The target was translation initiation factor IF-1 from bacteria.
Target sequence: MKNNVTTIEGEVIENLPNTLFKIHLDESEKIIIGYLSGKMRKHYIKILPGDRVKVEMTPYDLDRGRIVYRKSS
Starting antibody Fv, with heavy-chain and light-chain residues each numbered sequentially from the start of their own chain: VH: QVQLVQSGAEVKKPGASVKLSCKASGYTFTDYYTHWVRQAPGQSLEWLGWINPEYDVTQYSQKFQDRVTITRDTSARTSYMELSSLRSGDTAVYFCARRLSRSSGTPLEYWGKGTLVTVSS VL: DIQMTQSPDSLAVSLGERATINCKSSQSLFYSLVQKNLLAWYQQKPGQPPKVLIYWASTRASGVPDRFSASGSGTDFTLTISSLQAADVAVYYCHQSYTSRETFGQGTKVEIK

A model of the two together, with the target as the first chain:
């Protein structure tokens, strides 16, 4: 079955203005711009450099992904 | 129609810096990265870096990261590449380029004509 | 950084004969998000910027003649010109965009024998 959304793991490298994040993806080692999901914004989830995240991405936009999870450790 | 118009040729002495420009037209400048690639006479293509002009995020070649800076002016729809501490080996044609589309892994389809930078004592 | 190695460095082929260029990457270029190998082939003639021939390892760019084809996956890629023409004399480059720090191969010069 085809799926327009893929979840990819990565590391937050840097916080950017307007609650955006520079993320280094694990698989391709690409740098992308992450933004928080509405759920994470509602729960005031704080993201710091070094955090591990899960990012939803589509093949139609290589530059941006939606952060849906921050791994606890 | 996508066009990338680059600044004119430069002649520099070793130790100087050069700042080249690449003006974009025919597309929404902030929607696409601008890439910079150089080629010394008779040599291979060398990728220098890219800028995401929407968020002012850059990535540089490891070889050049200490000497190259890529910037942009979104109102002028222009990217700039500055190379410092020039040496004779930096004599090359410097290109700017944009991908075919926003899809991952599409090629660098649109190229400027290139700017010759000559570094001589 | 991913190293991209082309072979041969130069190639002389008779008109109408097949030309084959190889490119090897130091790591896999397969990106699961798009289910494609992020490898492109470019043609460059003197005094011109590069022109795209192939992307996603095997997809021919718009306007590129059928005699150009490409294959490969993972780390090993091949560009083939099935019947060399005079207009095909150029330098050919492979290029990876799998990582944020992109790299080109060193180039392969194709000449008429």
All structures and all binding outcomes here were computed with a model that scores the interface; none was measured.

The first variant carried light-chain S32Y, in CDR-L1. It was predicted to bind worse than the starting design, which stayed the running best. S32 had made two hydrogen bonds to target E27, one through its backbone and one through its side chain. Y32 made neither and rested against target T6 instead. Light-chain Y31 and Y98 also lost contacts with E27. There were gains elsewhere: heavy-chain Y55 formed a hydrogen bond to target R64, and light-chain S100 formed one to the backbone of target E29. The loss of polar contacts around E27 probably outweighed them.

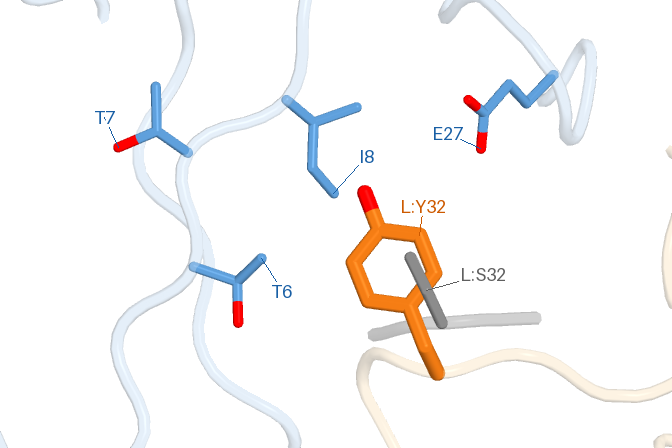
Close-up of light-chain S32Y with target residues T6, T7, I8 and E27; the old side chain is gray, the new one orange and the target blue. The close-ups each come from a single predicted structure, whose polar contacts are dashed; the text counts only contacts that most of the models share.

Next came heavy-chain N52D, in CDR-H2, again made on the starting design. This variant was predicted to bind much worse and was not carried forward. N52 had only grazed target I33. The model could not place the variant reliably against the target, so there were no trustworthy new contacts to read. What the substitution did was exchange a neutral polar side chain for a negative one of similar size, close to E54 on the same loop. Crowding two acids together may have been part of the problem.

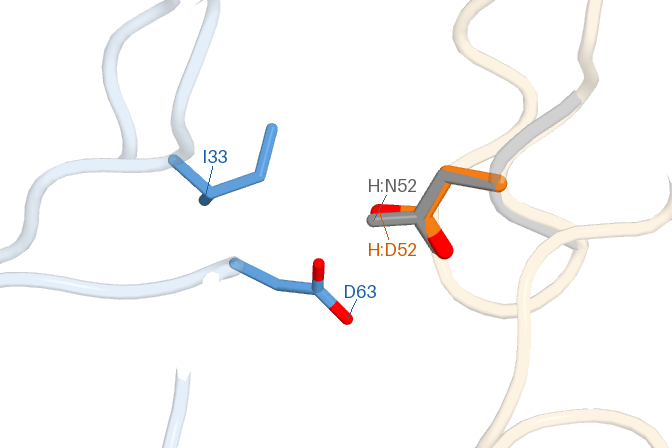
Close-up of heavy-chain N52D, laid onto the earlier design's pose, with target residues I33 and D63.

Light-chain Y98F, in CDR-L3, removed a single hydroxyl group and kept the aromatic ring. The variant was predicted to bind worse, and the starting design remained the running best. Y98 had used its side chain to hydrogen-bond to the backbone of target E27, had lain against E27 and S28, and had made a backbone hydrogen bond to target K30. F98 kept the contact with S28 and the backbone bond to K30 but lost its contacts with E27. Nearby, Y31 no longer touched E27, and S32 lost its backbone hydrogen bond there. The result suggests that the tyrosine hydroxyl was useful at this spot.

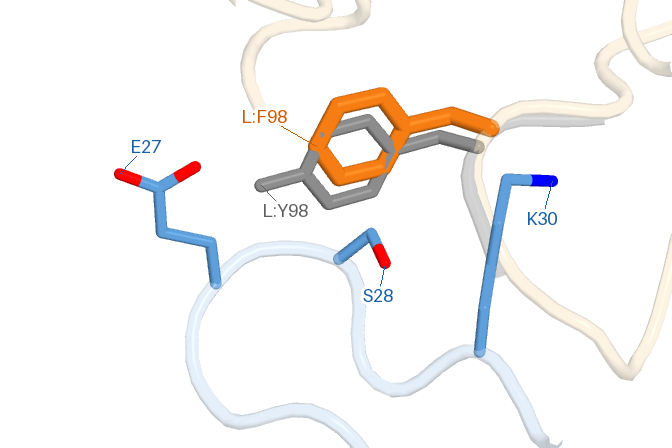
Close-up of light-chain Y98F with target residues E27, S28 and K30.

The following variant combined heavy-chain R102Y in CDR-H3, light-chain L33F in CDR-L1 and light-chain Y98D in CDR-L3. It was predicted to bind much worse, and the running best did not change. Before the substitutions, R102 had formed a salt bridge with target D61 while sitting close to the like-charged R64. L33 had filled a mostly greasy area formed by target I8, M57, T58 and P59, and Y98 had made the contacts described above. The modelled complex was too uncertain to show what replaced them. An aspartate at position 98 would bring negative charge towards acidic E27, which may have hurt, but the three substitutions cannot be separated.

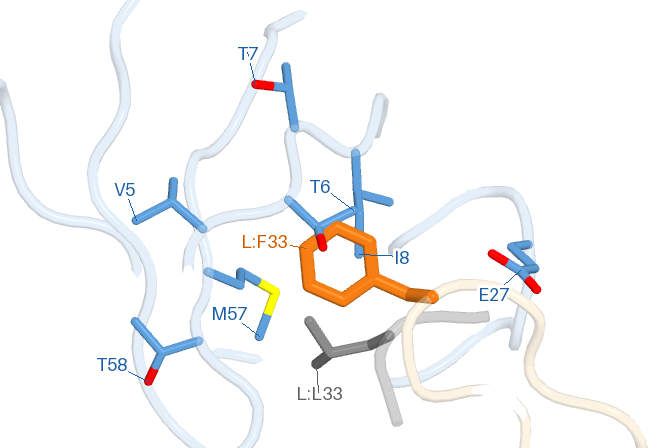
Close-up of light-chain L33F, laid onto the earlier design's pose, with target residues V5, T6, T7, I8, E27, M57 and T58.

Heavy-chain S104N in CDR-H3 was then tried with light-chain Y31W in CDR-L1 and light-chain S97D in CDR-L3. The variant was predicted to bind about as well as the running best, so it was not adopted. Its contacts looked richer. N104 hydrogen-bonded to the backbone of target L62 and to D63, where S104 had only brushed L62. W31 kept the tyrosine's contacts with E27, S28 and K30 and added L25 and L62. D97 preserved the backbone hydrogen bond to K30 that S97 had made, although Y98 lost its own. The contacts do not explain why these additions brought no predicted gain.

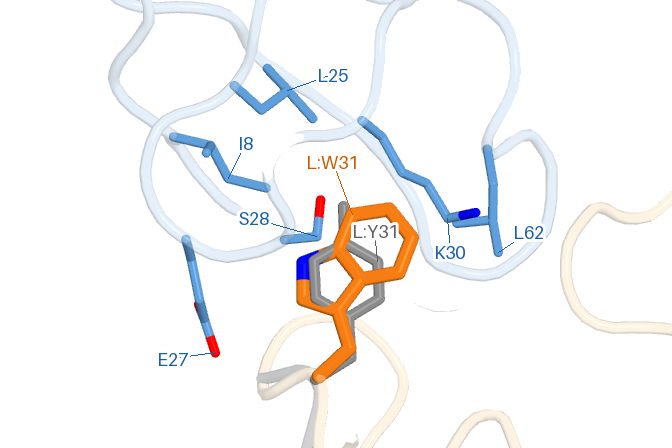
Close-up of light-chain Y31W with target residues I8, L25, E27, S28, K30 and L62.

Heavy-chain S104R and light-chain T99S were introduced together, one in CDR-H3 and the other in CDR-L3. This pair was predicted to bind much worse, leaving the starting design in place. S104 had lightly touched target L62, and T99 had lightly touched S28, E29 and K30. No dependable arrangement emerged for the variant, so its new contacts are unknown. Arginine is far larger than serine and carries a charge, which may have been hard to accommodate beside L62. The threonine-to-serine substitution was much milder, but its share of the effect was not isolated.

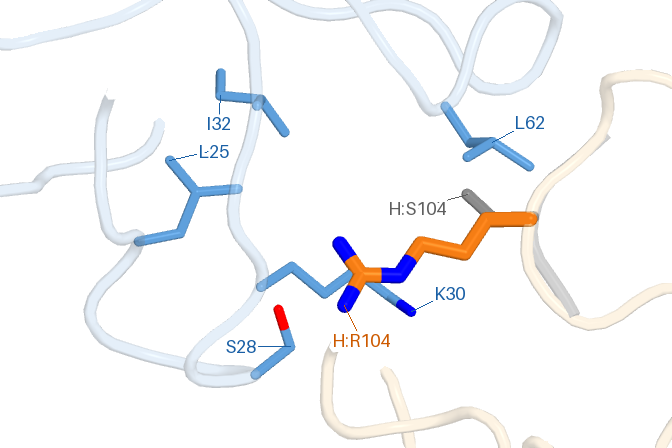
Close-up of heavy-chain S104R, laid onto the earlier design's pose, with target residues L25, S28, K30, I32 and L62.

Another triple variant joined heavy-chain Q59F in CDR-H2, light-chain Y31D in CDR-L1 and light-chain S100I in CDR-L3. It, too, was predicted to bind much worse and was set aside. Q59 had made a faint contact with target I31, while Y31 had covered E27, S28 and K30. S100 had touched I31 and used its side chain to hydrogen-bond to that residue's backbone. The model gave no reliable placement afterwards. Isoleucine has no side-chain group able to make the serine's hydrogen bond, which is one likely cost among three untested separately.

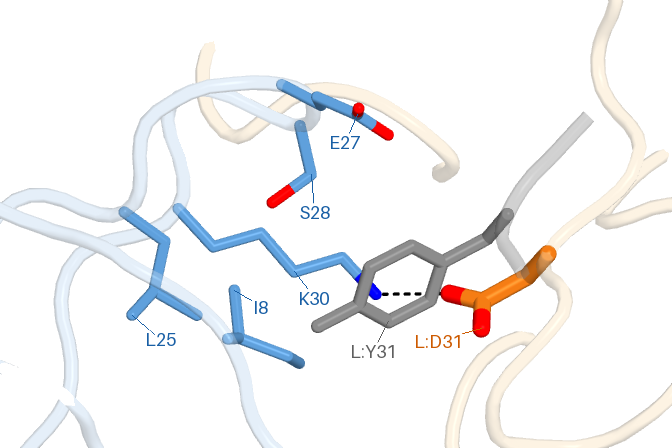
Close-up of light-chain Y31D with target residues I8, L25, E27, S28 and K30.

Heavy-chain Y55G, in CDR-H2, was a single substitution, so its effect could be read directly. The variant was predicted to bind much worse, and the running best stood. Y55 had covered target L20, I33 and the side of the interface at R64. Glycine has no side chain with which to replace any of this, and the model lost confidence in how the complex fitted together. The missing aromatic bulk is the most likely reason.

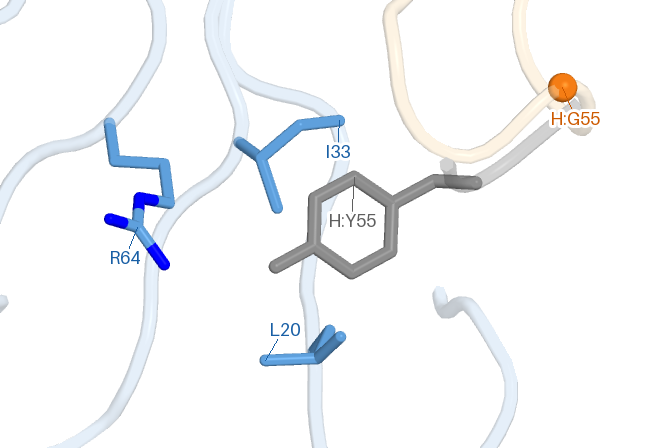
Close-up of heavy-chain Y55G, laid onto the earlier design's pose, with target residues L20, I33 and R64.

Two residues further along CDR-H2, heavy-chain V57Q was tested alone. It was predicted to bind worse than the running best, which was kept. V57 had sat against target L16, K22 and I33, and Q57 touched the same three residues. The difference therefore lay in the kind of contact rather than the list of partners. A polar glutamine was probably less at home than valine beside greasy L16 and I33.

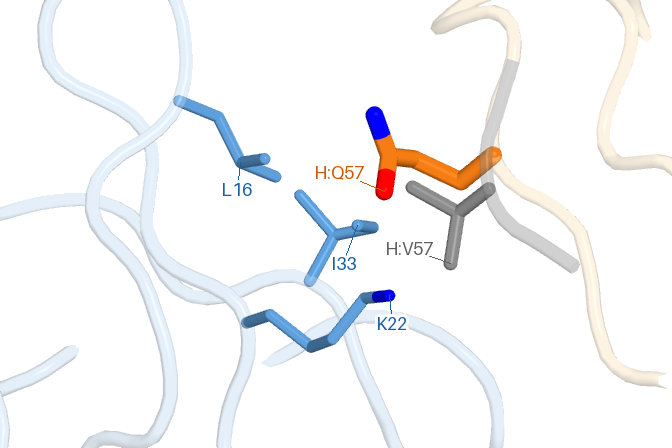
Close-up of heavy-chain V57Q with target residues L16, K22 and I33.

Heavy-chain W50Q and Y55W, both in CDR-H2, were combined with light-chain S100N in CDR-L3. The variant was predicted to bind worse and was dropped. Position 50 had no lasting contact with the target before or after. W55 covered the same L20, I33 and R64 as the tyrosine, and N100 kept both the contact with I31 and the side-chain hydrogen bond to its backbone. Heavy-chain N52 gained contact with I33, and T58 gained a backbone hydrogen bond to K22. Against that, light-chain Y31, S32 and Y98 all lost contacts with E27. Those losses may have mattered, but no single substitution can be blamed.

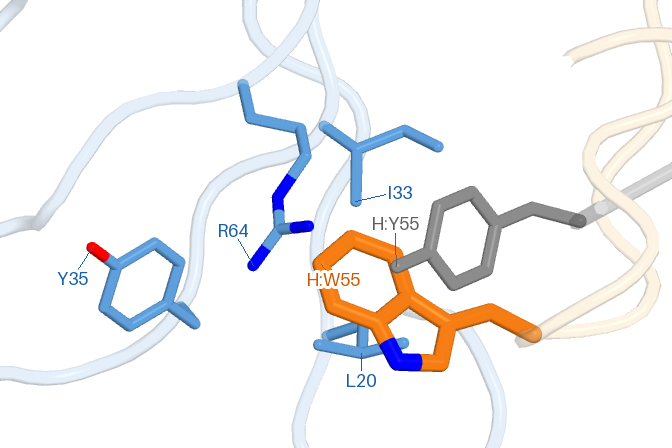
Close-up of heavy-chain Y55W with target residues L20, I33, Y35 and R64.

Heavy-chain T106Y, in CDR-H3, changed a residue with no lasting target contact. The variant was predicted to bind better and became the new running best. Y106 did not touch the target reliably either, so any benefit was indirect. Elsewhere, heavy-chain Y55 gained a hydrogen bond to R64, S103 gained one from its side chain to the backbone of L62, and S104 gained a backbone hydrogen bond to D63. Light-chain Y98 lost its contact with E27. The larger aromatic side chain may have helped to support the loop from within the antibody.

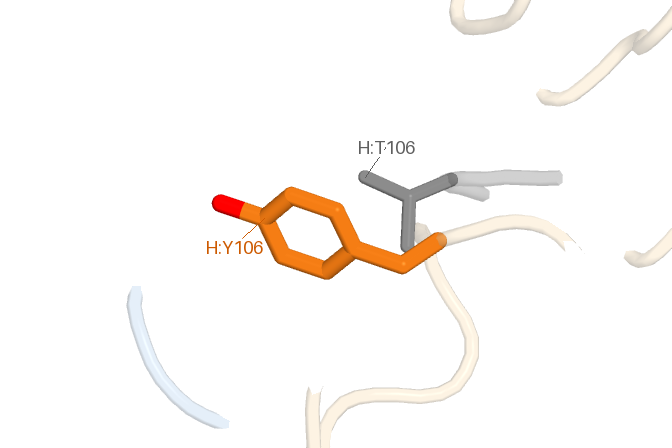
Close-up of heavy-chain T106Y, with no target residue close enough to be drawn.

On that new background, heavy-chain Q59W in CDR-H2 was paired with light-chain Y31L in CDR-L1. The pair was predicted to bind better again, and it replaced the running best. Q59 had scarcely met target I31, whereas W59 lay against both I31 and K22. On the light chain, Y31 had covered E27, S28, K30 and L62, while L31 made only light contact with the last three. Heavy-chain S103 and S104 also lost hydrogen bonds to L62 and D63. The broad tryptophan surface plausibly made up for these losses, though the two substitutions were never tested apart.

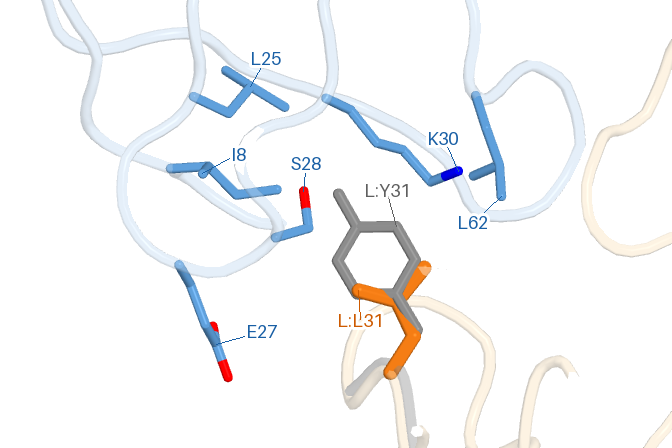
Close-up of light-chain Y31L with target residues I8, L25, E27, S28, K30 and L62.

The next variant brought together heavy-chain S103W in CDR-H3 and light-chain S97A and T99K in CDR-L3. It was predicted to bind worse, so the previous design was retained. W103 gained broad contact with target Y60, D61 and L62, where S103 had touched P59 and Y60 only lightly. K99 formed a salt bridge with E29, and A97 kept the backbone hydrogen bond to K30. Heavy-chain S104 even recovered its hydrogen bonds to D63. Nothing in these contacts accounts for the poorer prediction.

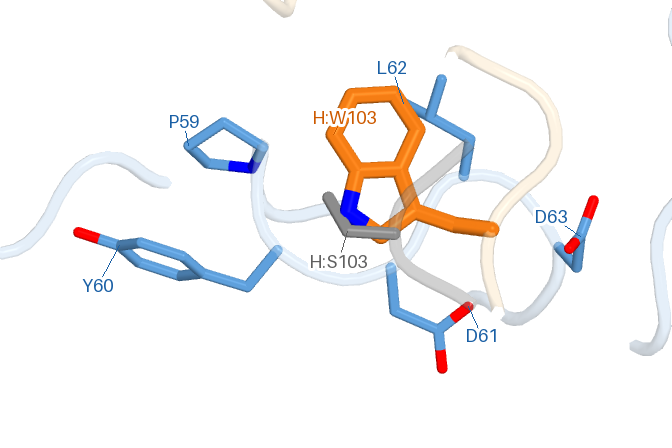
Close-up of heavy-chain S103W with target residues P59, Y60, D61, L62 and D63.

Heavy-chain Y55F returned to the CDR-H2 tyrosine, this time removing only its hydroxyl. The variant was predicted to bind worse, and the running best was unchanged. F55 still covered target L20 and I33, but the hydrogen bond that Y55 had made to R64 was gone. Losing that polar contact is the simplest explanation, since the aromatic ring was preserved.

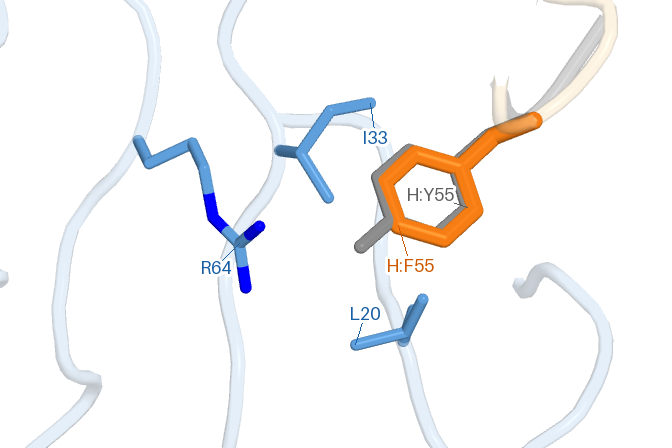
Close-up of heavy-chain Y55F with target residues L20, I33 and R64.

Heavy-chain N52D was then repeated on the improved background. Again it was predicted to bind worse, this time plainly rather than by a large margin, and it was not kept. N52 had only skimmed I33. D52 now formed a salt bridge with target R64, as did the neighboring E54, while Y55 touched R64 but lost its hydrogen bond to it. Light-chain S32 regained a backbone hydrogen bond to E27. Attraction to R64 was evidently not enough, perhaps because the two acids on the loop repelled each other.

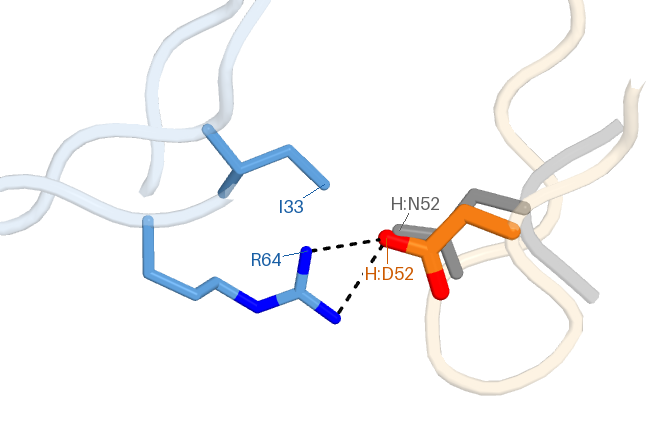
Close-up of heavy-chain N52D on the later design, with target residues I33 and R64.

Heavy-chain T58D in CDR-H2 was combined with heavy-chain R99K in CDR-H3 and light-chain S32K in CDR-L1. This variant was predicted to bind much better and became the running best. T58 had barely reached target K22, but D58 formed a salt bridge with it and added a backbone hydrogen bond. Neither R99 nor K99 had a lasting target contact, and K32 gave up the slight contact S32 had with E27. Heavy-chain Y33 and S104 gained hydrogen bonds to D63, while Y55 lost its bond to R64. The opposite charges of D58 and K22 offer the clearest likely reason, but the other two substitutions may have contributed.

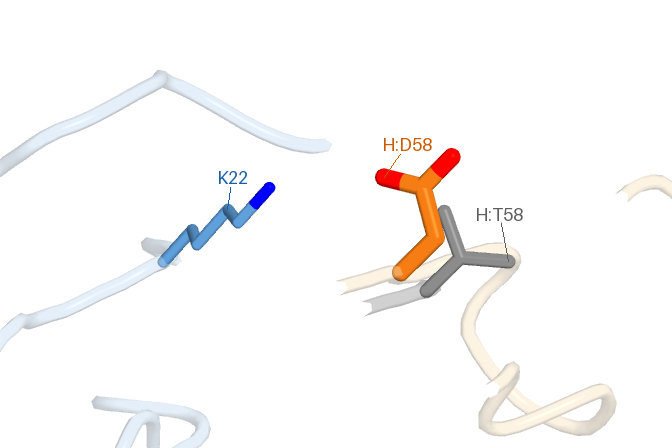
Close-up of heavy-chain T58D with target residue K22.

The overall best was this last running best, which carried heavy-chain Q59W, T58D, R99K and T106Y with light-chain Y31L and S32K.
Final design, heavy chain and light chain: VH: QVQLVQSGAEVKKPGASVKLSCKASGYTFTDYYTHWVRQAPGQSLEWLGWINPEYDVDWYSQKFQDRVTITRDTSARTSYMELSSLRSGDTAVYFCARKLSRSSGYPLEYWGKGTLVTVSS VL: DIQMTQSPDSLAVSLGERATINCKSSQSLFLKLVQKNLLAWYQQKPGQPPKVLIYWASTRASGVPDRFSASGSGTDFTLTISSLQAADVAVYYCHQSYTSRETFGQGTKVEIK

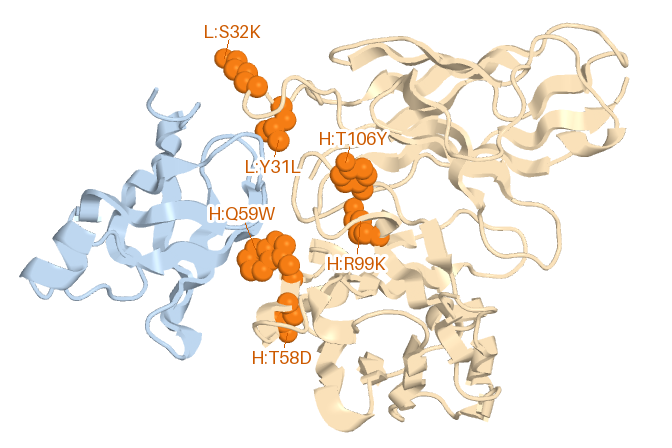
The whole final complex, with the target pale blue, the binder pale orange and the side chains that differ from the start shown as orange spheres.

For this face of IF-1, the predictions favor a heavy-chain CDR-H2 that combines greasy and aromatic contact with one well-placed acid. Position 55 wants tyrosine: glycine was much worse and phenylalanine worse, while tryptophan was tested only in a losing group. Its bond to R64 helped in one background but was absent from the final design, so it is not indispensable. Position 57 favors valine against L16, K22 and I33, and glutamine is best avoided. Aspartate at 58, facing K22, and tryptophan at 59, against K22 and I31, look favorable, though each arrived with other substitutions. An acid at 52 was worse in both backgrounds, so negative charge helps only in the right place.

In CDR-H3, a small polar residue at 104 can reach D63, and arginine there is a risk seen only in a pair. Tyrosine at 106 was favored without touching the target. On the light chain, Y98 did better than phenylalanine, and S97 and S100 supply hydrogen bonds to K30 and I31. L33 and V34 offer greasy contact around P59 and L62, but L33 was changed only in a group and V34 never. Position 32 disfavored tyrosine and accepted lysine within the best group. Finally, added contacts alone were a poor guide: several variants gained them without any predicted improvement.